User: An isoleucine on a helix of human ubiquitin thioesterase OTU1 sits ringed by side chains from my 66-residue minibinder.

The target is: AFTKRGASSYVRETLPVLTRTVVPADNSALFTSVYYVVEGGVLNPACAPEMRRLIAQIVASDPDFYSEAILGKTNQEYCDWIKRDDTWGGAIEISILSKFYQCEICVVDTQTVRIDRFGEDAGYTKRVLLIYDGIHYDPLQRNFPDPDTPPLTIFSSNDDIVLVQALELADEARRRRQFTDVN

The starting binder is: MLRTFSELLGERLRRYAERAEAGDPEAERRYRALARDIRRFKGKGDPEFAKAARLLDEVEALRARR

Modelled complex:
Amino acid sequence: AFTKRGASSYVRETLPVLTRTVVPADNSALFTSVYYVVEGGVLNPACAPEMRRLIAQIVASDPDFYSEAILGKTNQEYCDWIKRDDTWGGAIEISILSKFYQCEICVVDTQTVRIDRFGEDAGYTKRVLLIYDGIHYDPLQRNFPDPDTPPLTIFSSNDDIVLVQALELADEARRRRQFTDVN
Amino acid sequence: MLRTFSELLGERLRRYAERAEAGDPEAERRYRALARDIRRFKGKGDPEFAKAARLLDEVEALRARR
Repeated sequence: AFTKRGASSYVRETLPVLTRTVVPADNSALFTSVYYVVEGGVLNPACAPEMRRLIAQIVASDPDFYSEAILGKTNQEYCDWIKRDDTWGGAIEISILSKFYQCEICVVDTQTVRIDRFGEDAGYTKRVLLIYDGIHYDPLQRNFPDPDTPPLTIFSSNDDIVLVQALELADEARRRRQFTDVN
Repeated sequence: MLRTFSELLGERLRRYAERAEAGDPEAERRYRALARDIRRFKGKGDPEFAKAARLLDEVEALRARR
């Protein structure tokens, strides 16, 4: 039977905890965060130009699917746009990366405390998580009490507990911001 | 706010429809092109376009009321 532990101190003493790893606050945090989780916890901001080029290559290779109607600009304009280092990735890029890495990408939003799931209907067995505050993305990982057990960034797509943990983390982040704003 | 791919397409449809009702013929053309692509890729079995097609149906119903 499931032993309920409230939001009190008991939860963190005996269970793995979900935490965020802060990536550089630049225009490429989405790509750095995705790379981190799909590579099992590797922080490498130098990945971003390559990931931008990969997305552009995928989009350029299928202009029938990535039409002007779908992209909101011509295929070529999109490809030039995404390769710039000052453009922000969003829904289109996350959808492409979900298909490329064959994993569900879940993004928890600290402002709404909602999870947006990309690739959820594709039958993927793997899930990775990001946290988003309206401007910046960071990757999430599960840490274990045993220091010799490395953190986990790739979850089973059936792991509903990690989704609950992500919502709790986002709610905590929102509460801290609200408390600070009052002071 | 972040939106899934299907929700992005749905929001774009709603914006195009709104502009088209206000008399923007370019918005009408863009609406029809997007609707055509959504239905085409739903017909090919893409699950993201199944969700987008449901959102399209909702916008179509609203437009039909005038």

What surrounds that isoleucine?

Advisor: It is the target's Ile70, which forms a nonpolar surface with Phe65, Ala69 and Ile92. The binder's helices cover it, while its opening loop reaches target Phe118. The target's Asp64, Lys99, Asp116, Glu120 and Asp121 supply charges nearby. All structures and mutation effects here are computed predictions, not measurements.

User: Would tyrosine in place of the binder's Phe5 be a gain or a loss for binding?

Advisor: A large predicted loss. Phe5 rests against target Ile70 and Ile92, and the candidate has no reliable placement. The added hydroxyl probably suits those nonpolar neighbours poorly.

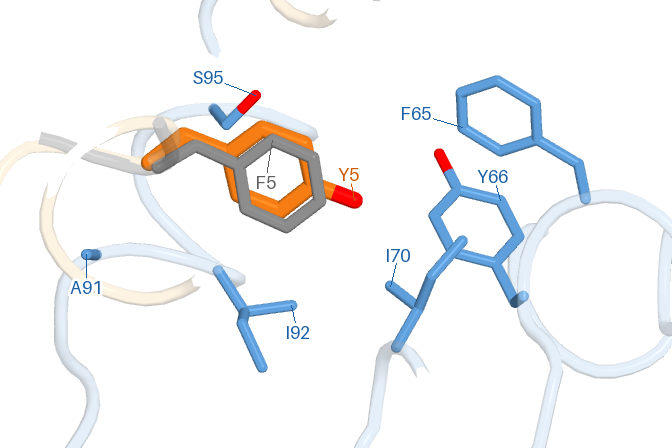
Tyrosine (orange) in place of Phe5 (gray), with target residues including Ile70 and Ile92 in blue. The close-ups each come from a single predicted structure, whose polar contacts are dashed; the description keeps to bonds found in a majority of the models.

User: Up, down or flat: how does glycine in place of binder Ala33 affect binding?

Advisor: Down, in the prediction. Ala33 only grazes target Ala69, yet docking becomes uncertain. Glycine may loosen the binder's second helix.

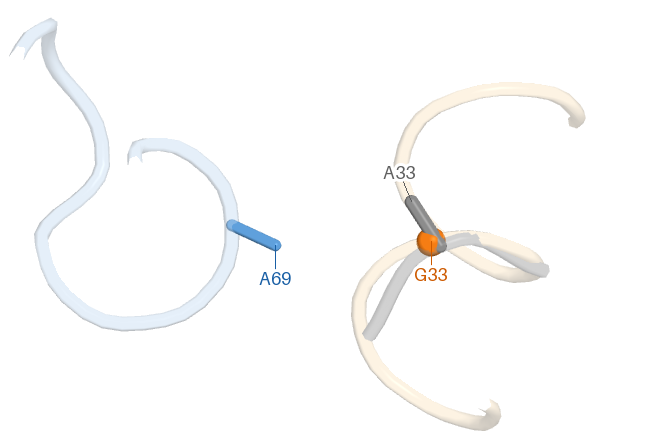
Glycine in place of Ala33, beside target Ala69.

User: What happens with asparagine in place of binder Leu2, leucine in place of Glu7 and alanine in place of Leu8?

Advisor: Predicted binding falls, with no dependable arrangement. In the incumbent, the best design so far, Leu2 meets target Val107, Phe118 and Tyr132, and Leu8 meets target Ile92. Losing that packing may outweigh removing Glu7's repulsion with target Asp116.

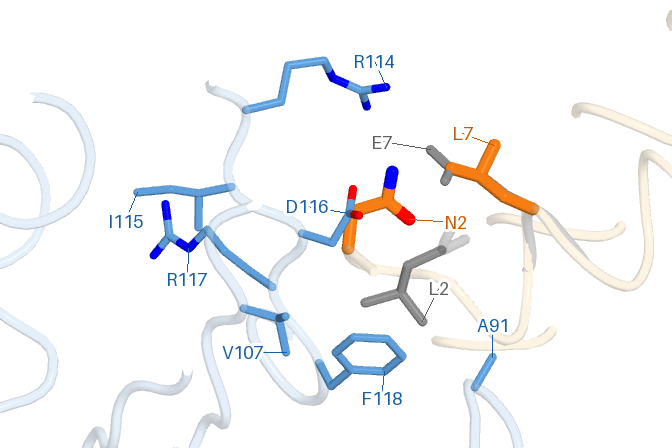
Asparagine in place of Leu2 and leucine in place of Glu7, overlaid on the earlier pose near target Asp116 and Phe118.

User: Would valine in place of binder Thr4, leucine in place of Phe5 and phenylalanine in place of Leu8 bind better or worse than the incumbent?

Advisor: Better, as modelled, and all three carry forward. Val4 packs against target Asp116 and Phe118, which threonine only brushes. In the first helix, Phe8 reaches target Ala91 as well as Ile92, while Leu5 makes lighter contact than phenylalanine. Redistributed nonpolar bulk may help, but no single mutation can be credited.

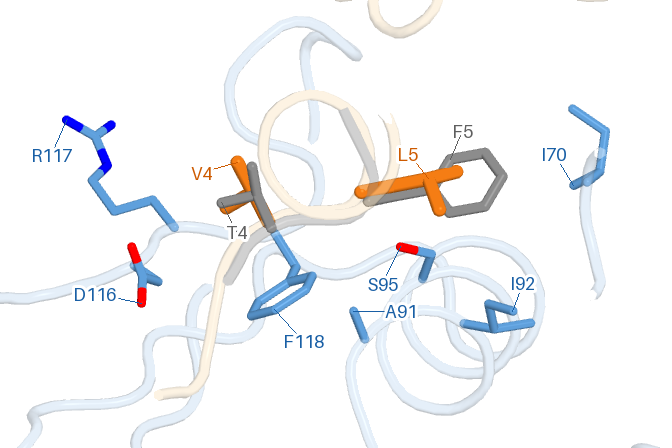
Leucine in place of Phe5 and valine in place of Thr4, near target Ile92 and Phe118.

User: Do tyrosine in place of binder Val4 and phenylalanine in place of Leu34 leave binding unchanged?

Advisor: No, predicted binding drops sharply, and no trustworthy pose emerges. Val4 lies against target Phe118 and Leu34 against target Ala69, so either ring might crowd its site.

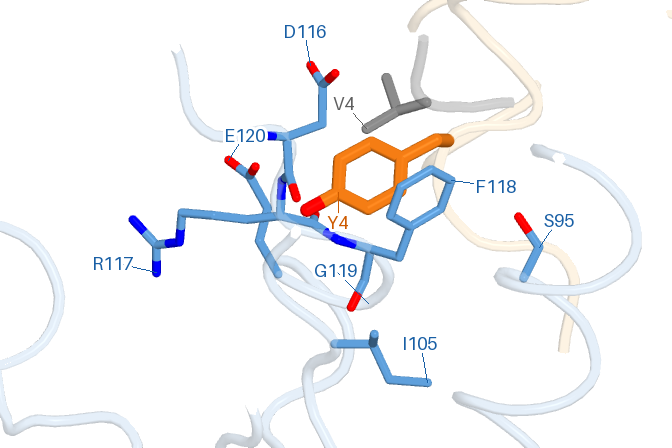
Tyrosine in place of Val4, overlaid on the earlier pose near target Asp116 and Phe118.

User: Is alanine in place of binder Lys42 a gain or a loss?

Advisor: A predicted gain, making this the incumbent. Neither side chain at this second-helix position consistently touches the target, so contacts do not explain it.

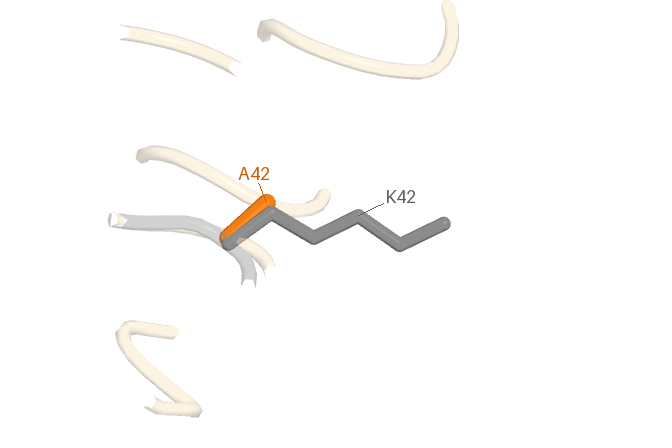
Alanine in place of Lys42, with no target residue close enough to draw.

User: Up, down or flat for serine in place of binder Lys51?

Advisor: Computed binding goes down. This third-helix lysine forms salt bridges with target Glu120 and Asp121, whereas serine scarcely reaches Asp121. A new bridge from binder Asp46 to target Lys99 apparently fails to compensate.

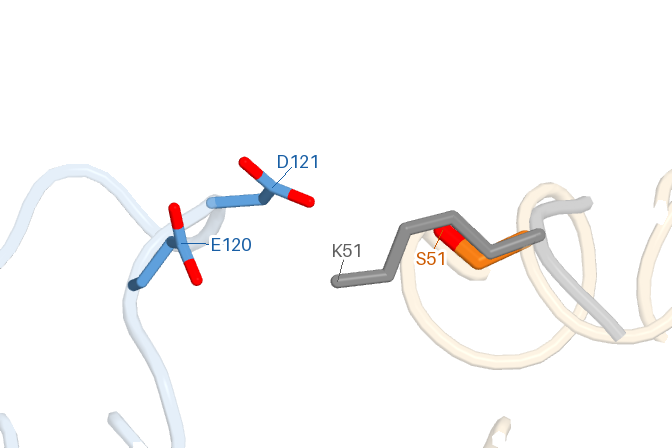
Serine in place of Lys51, near target Glu120 and Asp121.

User: What happens with isoleucine in place of binder Leu34?

Advisor: Binding is expected to fall steeply. Leucine covers target Ala69 and Ile70, and the candidate's placement is uncertain. Branching nearer the backbone may spoil a close fit.

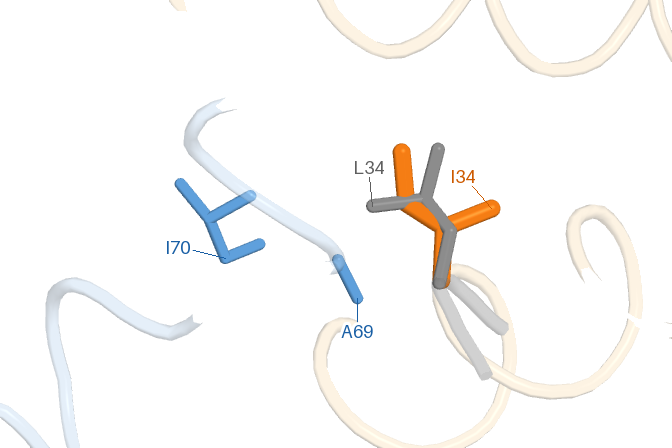
Isoleucine in place of Leu34, beside target Ala69 and Ile70.

User: Is isoleucine in place of binder Ala33 better or worse than the incumbent?

Advisor: Far worse, by prediction. Contact with target Ala69 grows, but binder Asp37 loses target Ile70 and binder Lys51 loses target Glu120. The bulk may shift the binder. Given the glycine result, this position seems to need something small that favors a helix.

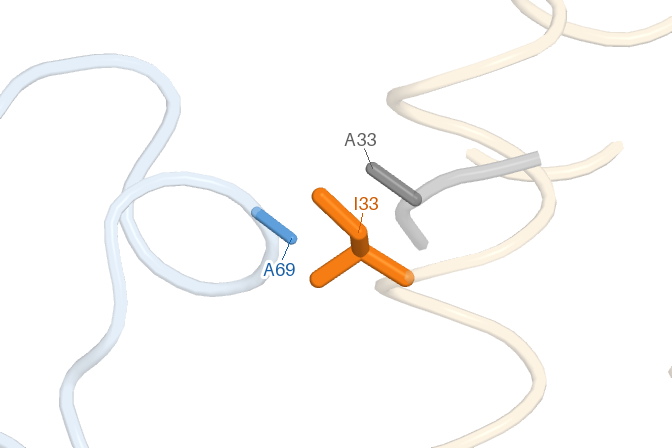
Isoleucine in place of Ala33, beside target Ala69.

User: Do serine in place of binder Val4 and tryptophan in place of Phe8 leave binding unchanged?

Advisor: No, modelled binding is much weaker. Serine only skims target Asp116 and Phe118, and tryptophan keeps target Ile92 but loses Ala91. Binder Leu2 also loses target Ile94. Either mutation could be responsible.

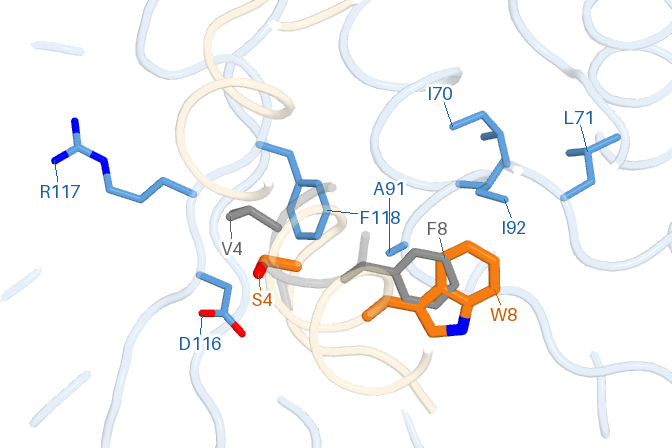
Tryptophan in place of Phe8 and serine in place of Val4, near target Ile92 and Phe118.

User: Would glutamate in place of binder Leu5 be a gain or a loss?

Advisor: A large predicted loss, with no convincing docking. Leucine lightly touches target Ile92, Ser95 and Phe118, and burying a charge in that mostly nonpolar setting is probably costly.

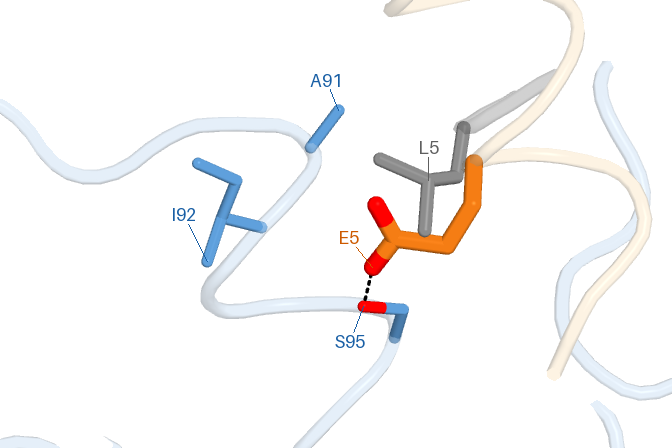
Glutamate in place of Leu5, near target Ile92 and Ser95.

User: Up, down or flat for arginine in place of binder Val4?

Advisor: Far down, as computed. Arginine keeps target Asp116 and Phe118 and adds a salt bridge to Glu120, but loses valine's contact with target Arg117. A compact nonpolar group seems to fit better.

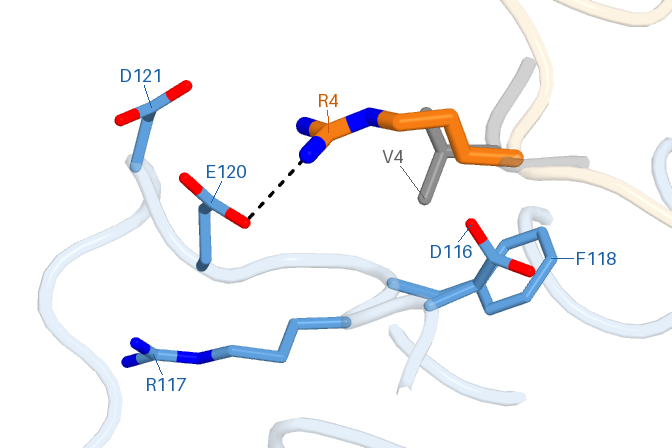
Arginine in place of Val4, near target Arg117, Phe118 and Glu120.

User: What happens with lysine in place of binder Arg3 and tyrosine in place of Phe49?

Advisor: Predicted binding declines. Lysine avoids arginine's closeness to the like-charged target Arg114, and tyrosine retains target Phe65 and Ile70, but binder Lys51 loses its bridge to target Glu120. The mutations' effects cannot be separated.

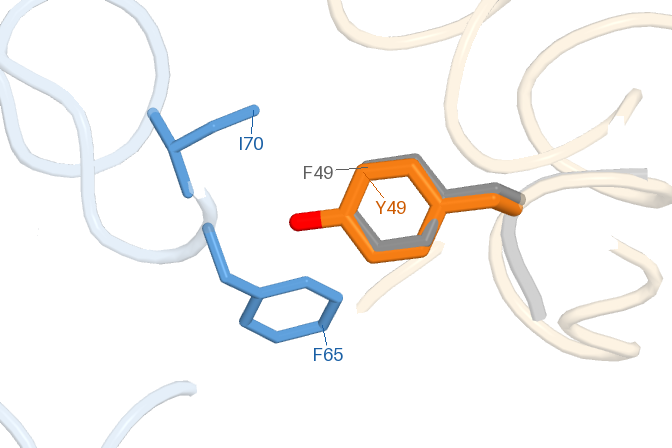
Tyrosine in place of Phe49, beside target Phe65 and Ile70.

User: Would methionine in place of binder Leu5 bind better or worse?

Advisor: Worse, in the prediction. Methionine presses more fully against target Ile92 than leucine does, so the contacts offer no clear reason.

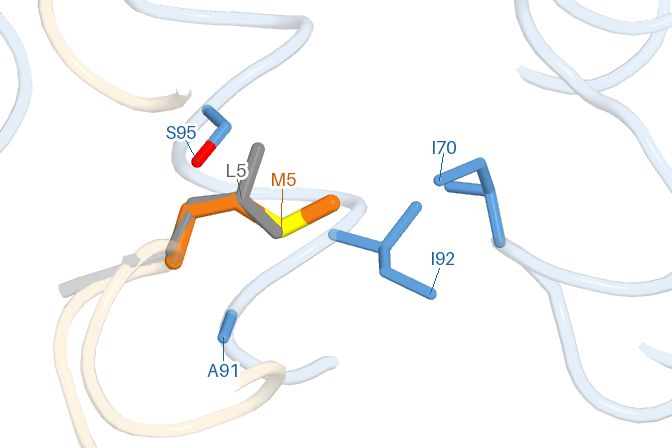
Methionine in place of Leu5, near target Ile70 and Ile92.

User: Does methionine in place of binder Phe49 leave binding unchanged?

Advisor: No, predicted binding rises, and this candidate becomes the incumbent. From the third helix, methionine keeps target Phe65 but gives up Ile70. Its flexible chain may settle more easily than a ring.

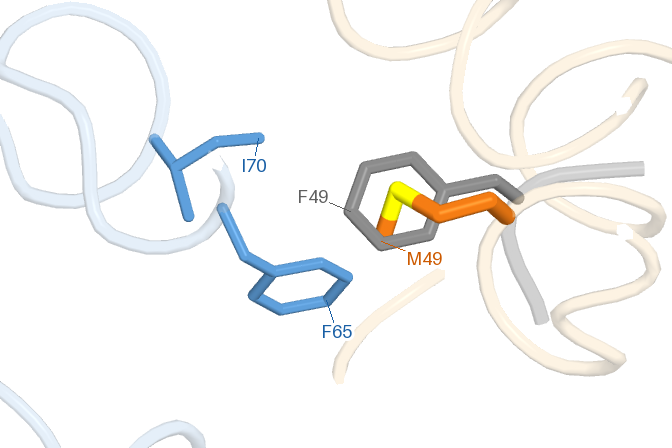
Methionine in place of Phe49, near target Phe65 and Ile70.

User: Is isoleucine in place of binder Leu9 a gain or a loss?

Advisor: A predicted loss. Packing against target Ile70 fades to a light touch, and binder Arg12 trades a backbone hydrogen bond from target Ala69 to Leu71. Leucine's shape again seems preferable beside Ile70.

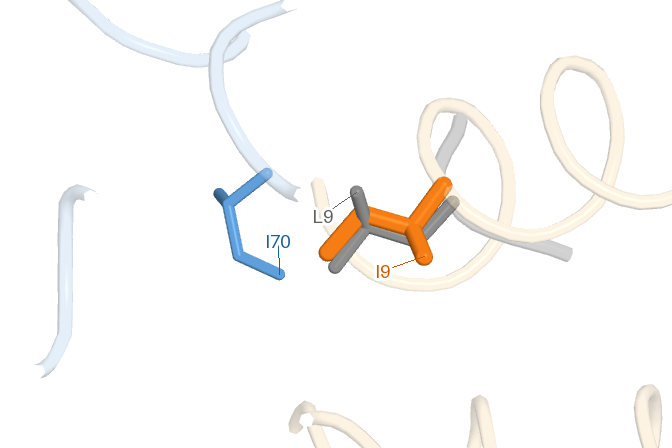
Isoleucine in place of Leu9, beside target Ile70.

User: Up, down or flat for aspartate in place of binder Glu11 with serine in place of Lys51?

Advisor: Up, as modelled, and both carry forward. Position 11 has no lasting target contact either way, and serine gives up the bridge to target Asp121. However, binder Val4, Leu5 and Glu48 gain contacts with target Arg117, Ile92 and Lys99, respectively. Serine alone is unfavorable in the earlier incumbent, so the difference may reflect Asp11 or the Met49 background.

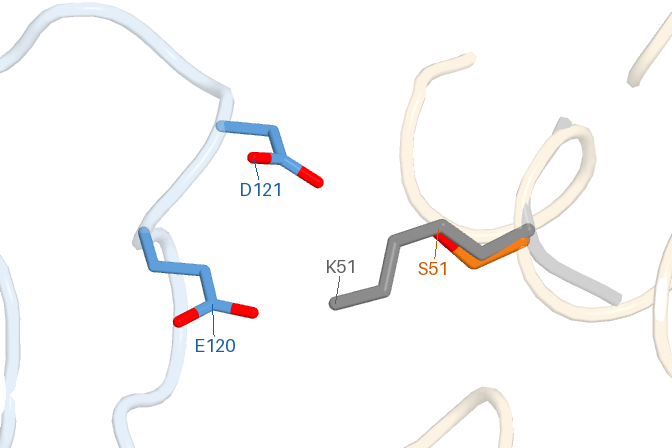
Serine in place of Lys51, near target Glu120 and Asp121.

User: What happens with glutamine in place of binder Leu2, leucine in place of Arg40 and tyrosine in place of Phe41?

Advisor: Binding is predicted to weaken. Glutamine hydrogen-bonds to target Tyr137 and the Ala91 backbone but loses Val107. Tyrosine adds backbone hydrogen bonds to target Asp64 and Phe65, while Arg40's salt bridge to Asp64 disappears. The new bonds apparently do not repay those losses.

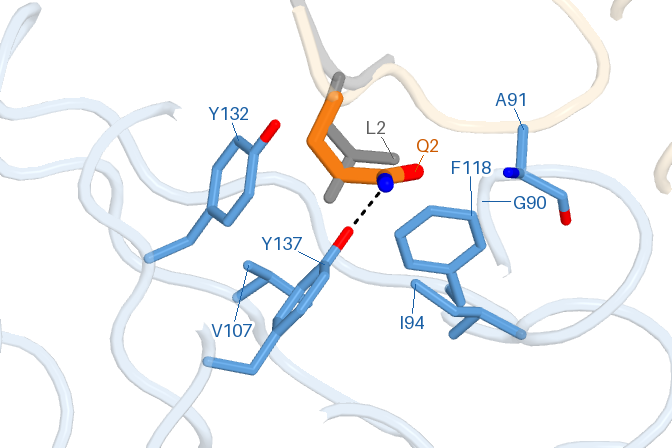
Glutamine in place of Leu2, among target Ala91, Val107 and Tyr137.

User: Which design comes out best overall?

Advisor: The incumbent carrying Val4, Leu5, Phe8, Asp11, Ala42, Met49 and Ser51. It has a confidently modelled interface and is predicted to bind far better than the start.

Its sequence is: MLRVLSEFLGDRLRRYAERAEAGDPEAERRYRALARDIRRFAGKGDPEMASAARLLDEVEALRARR

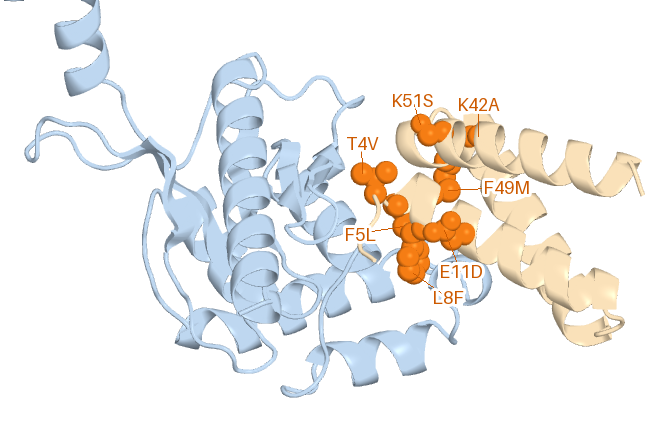
The final complex, with the target pale blue, the binder pale orange and mutated side chains as orange spheres.

User: What does this target want from a binder?

Advisor: The predictions favor closely fitted nonpolar side chains. Binder Leu2 and a compact Val4 flank target Phe118, while binder Leu5 and Phe8 cover target Ile92. Leucines at binder positions 9 and 34 suit the region around target Ile70, with alanine at 33, and binder Phe41 and Met49 meet target Phe65.

Around that core, the favored design pairs binder Arg40 with target Asp64, and binder Asp46 and Glu48 with target Lys99. Binder Arg12 hydrogen-bonds to the target backbone at Ala69 and Ile70, and binder Asp37 to target Ser67.

On the binder, the predictions disfavor tyrosine, glutamate or methionine at 5, arginine at 4, glycine at 33, and isoleucine at 9, 33 or 34. Shape appears to matter more than simply adding contacts.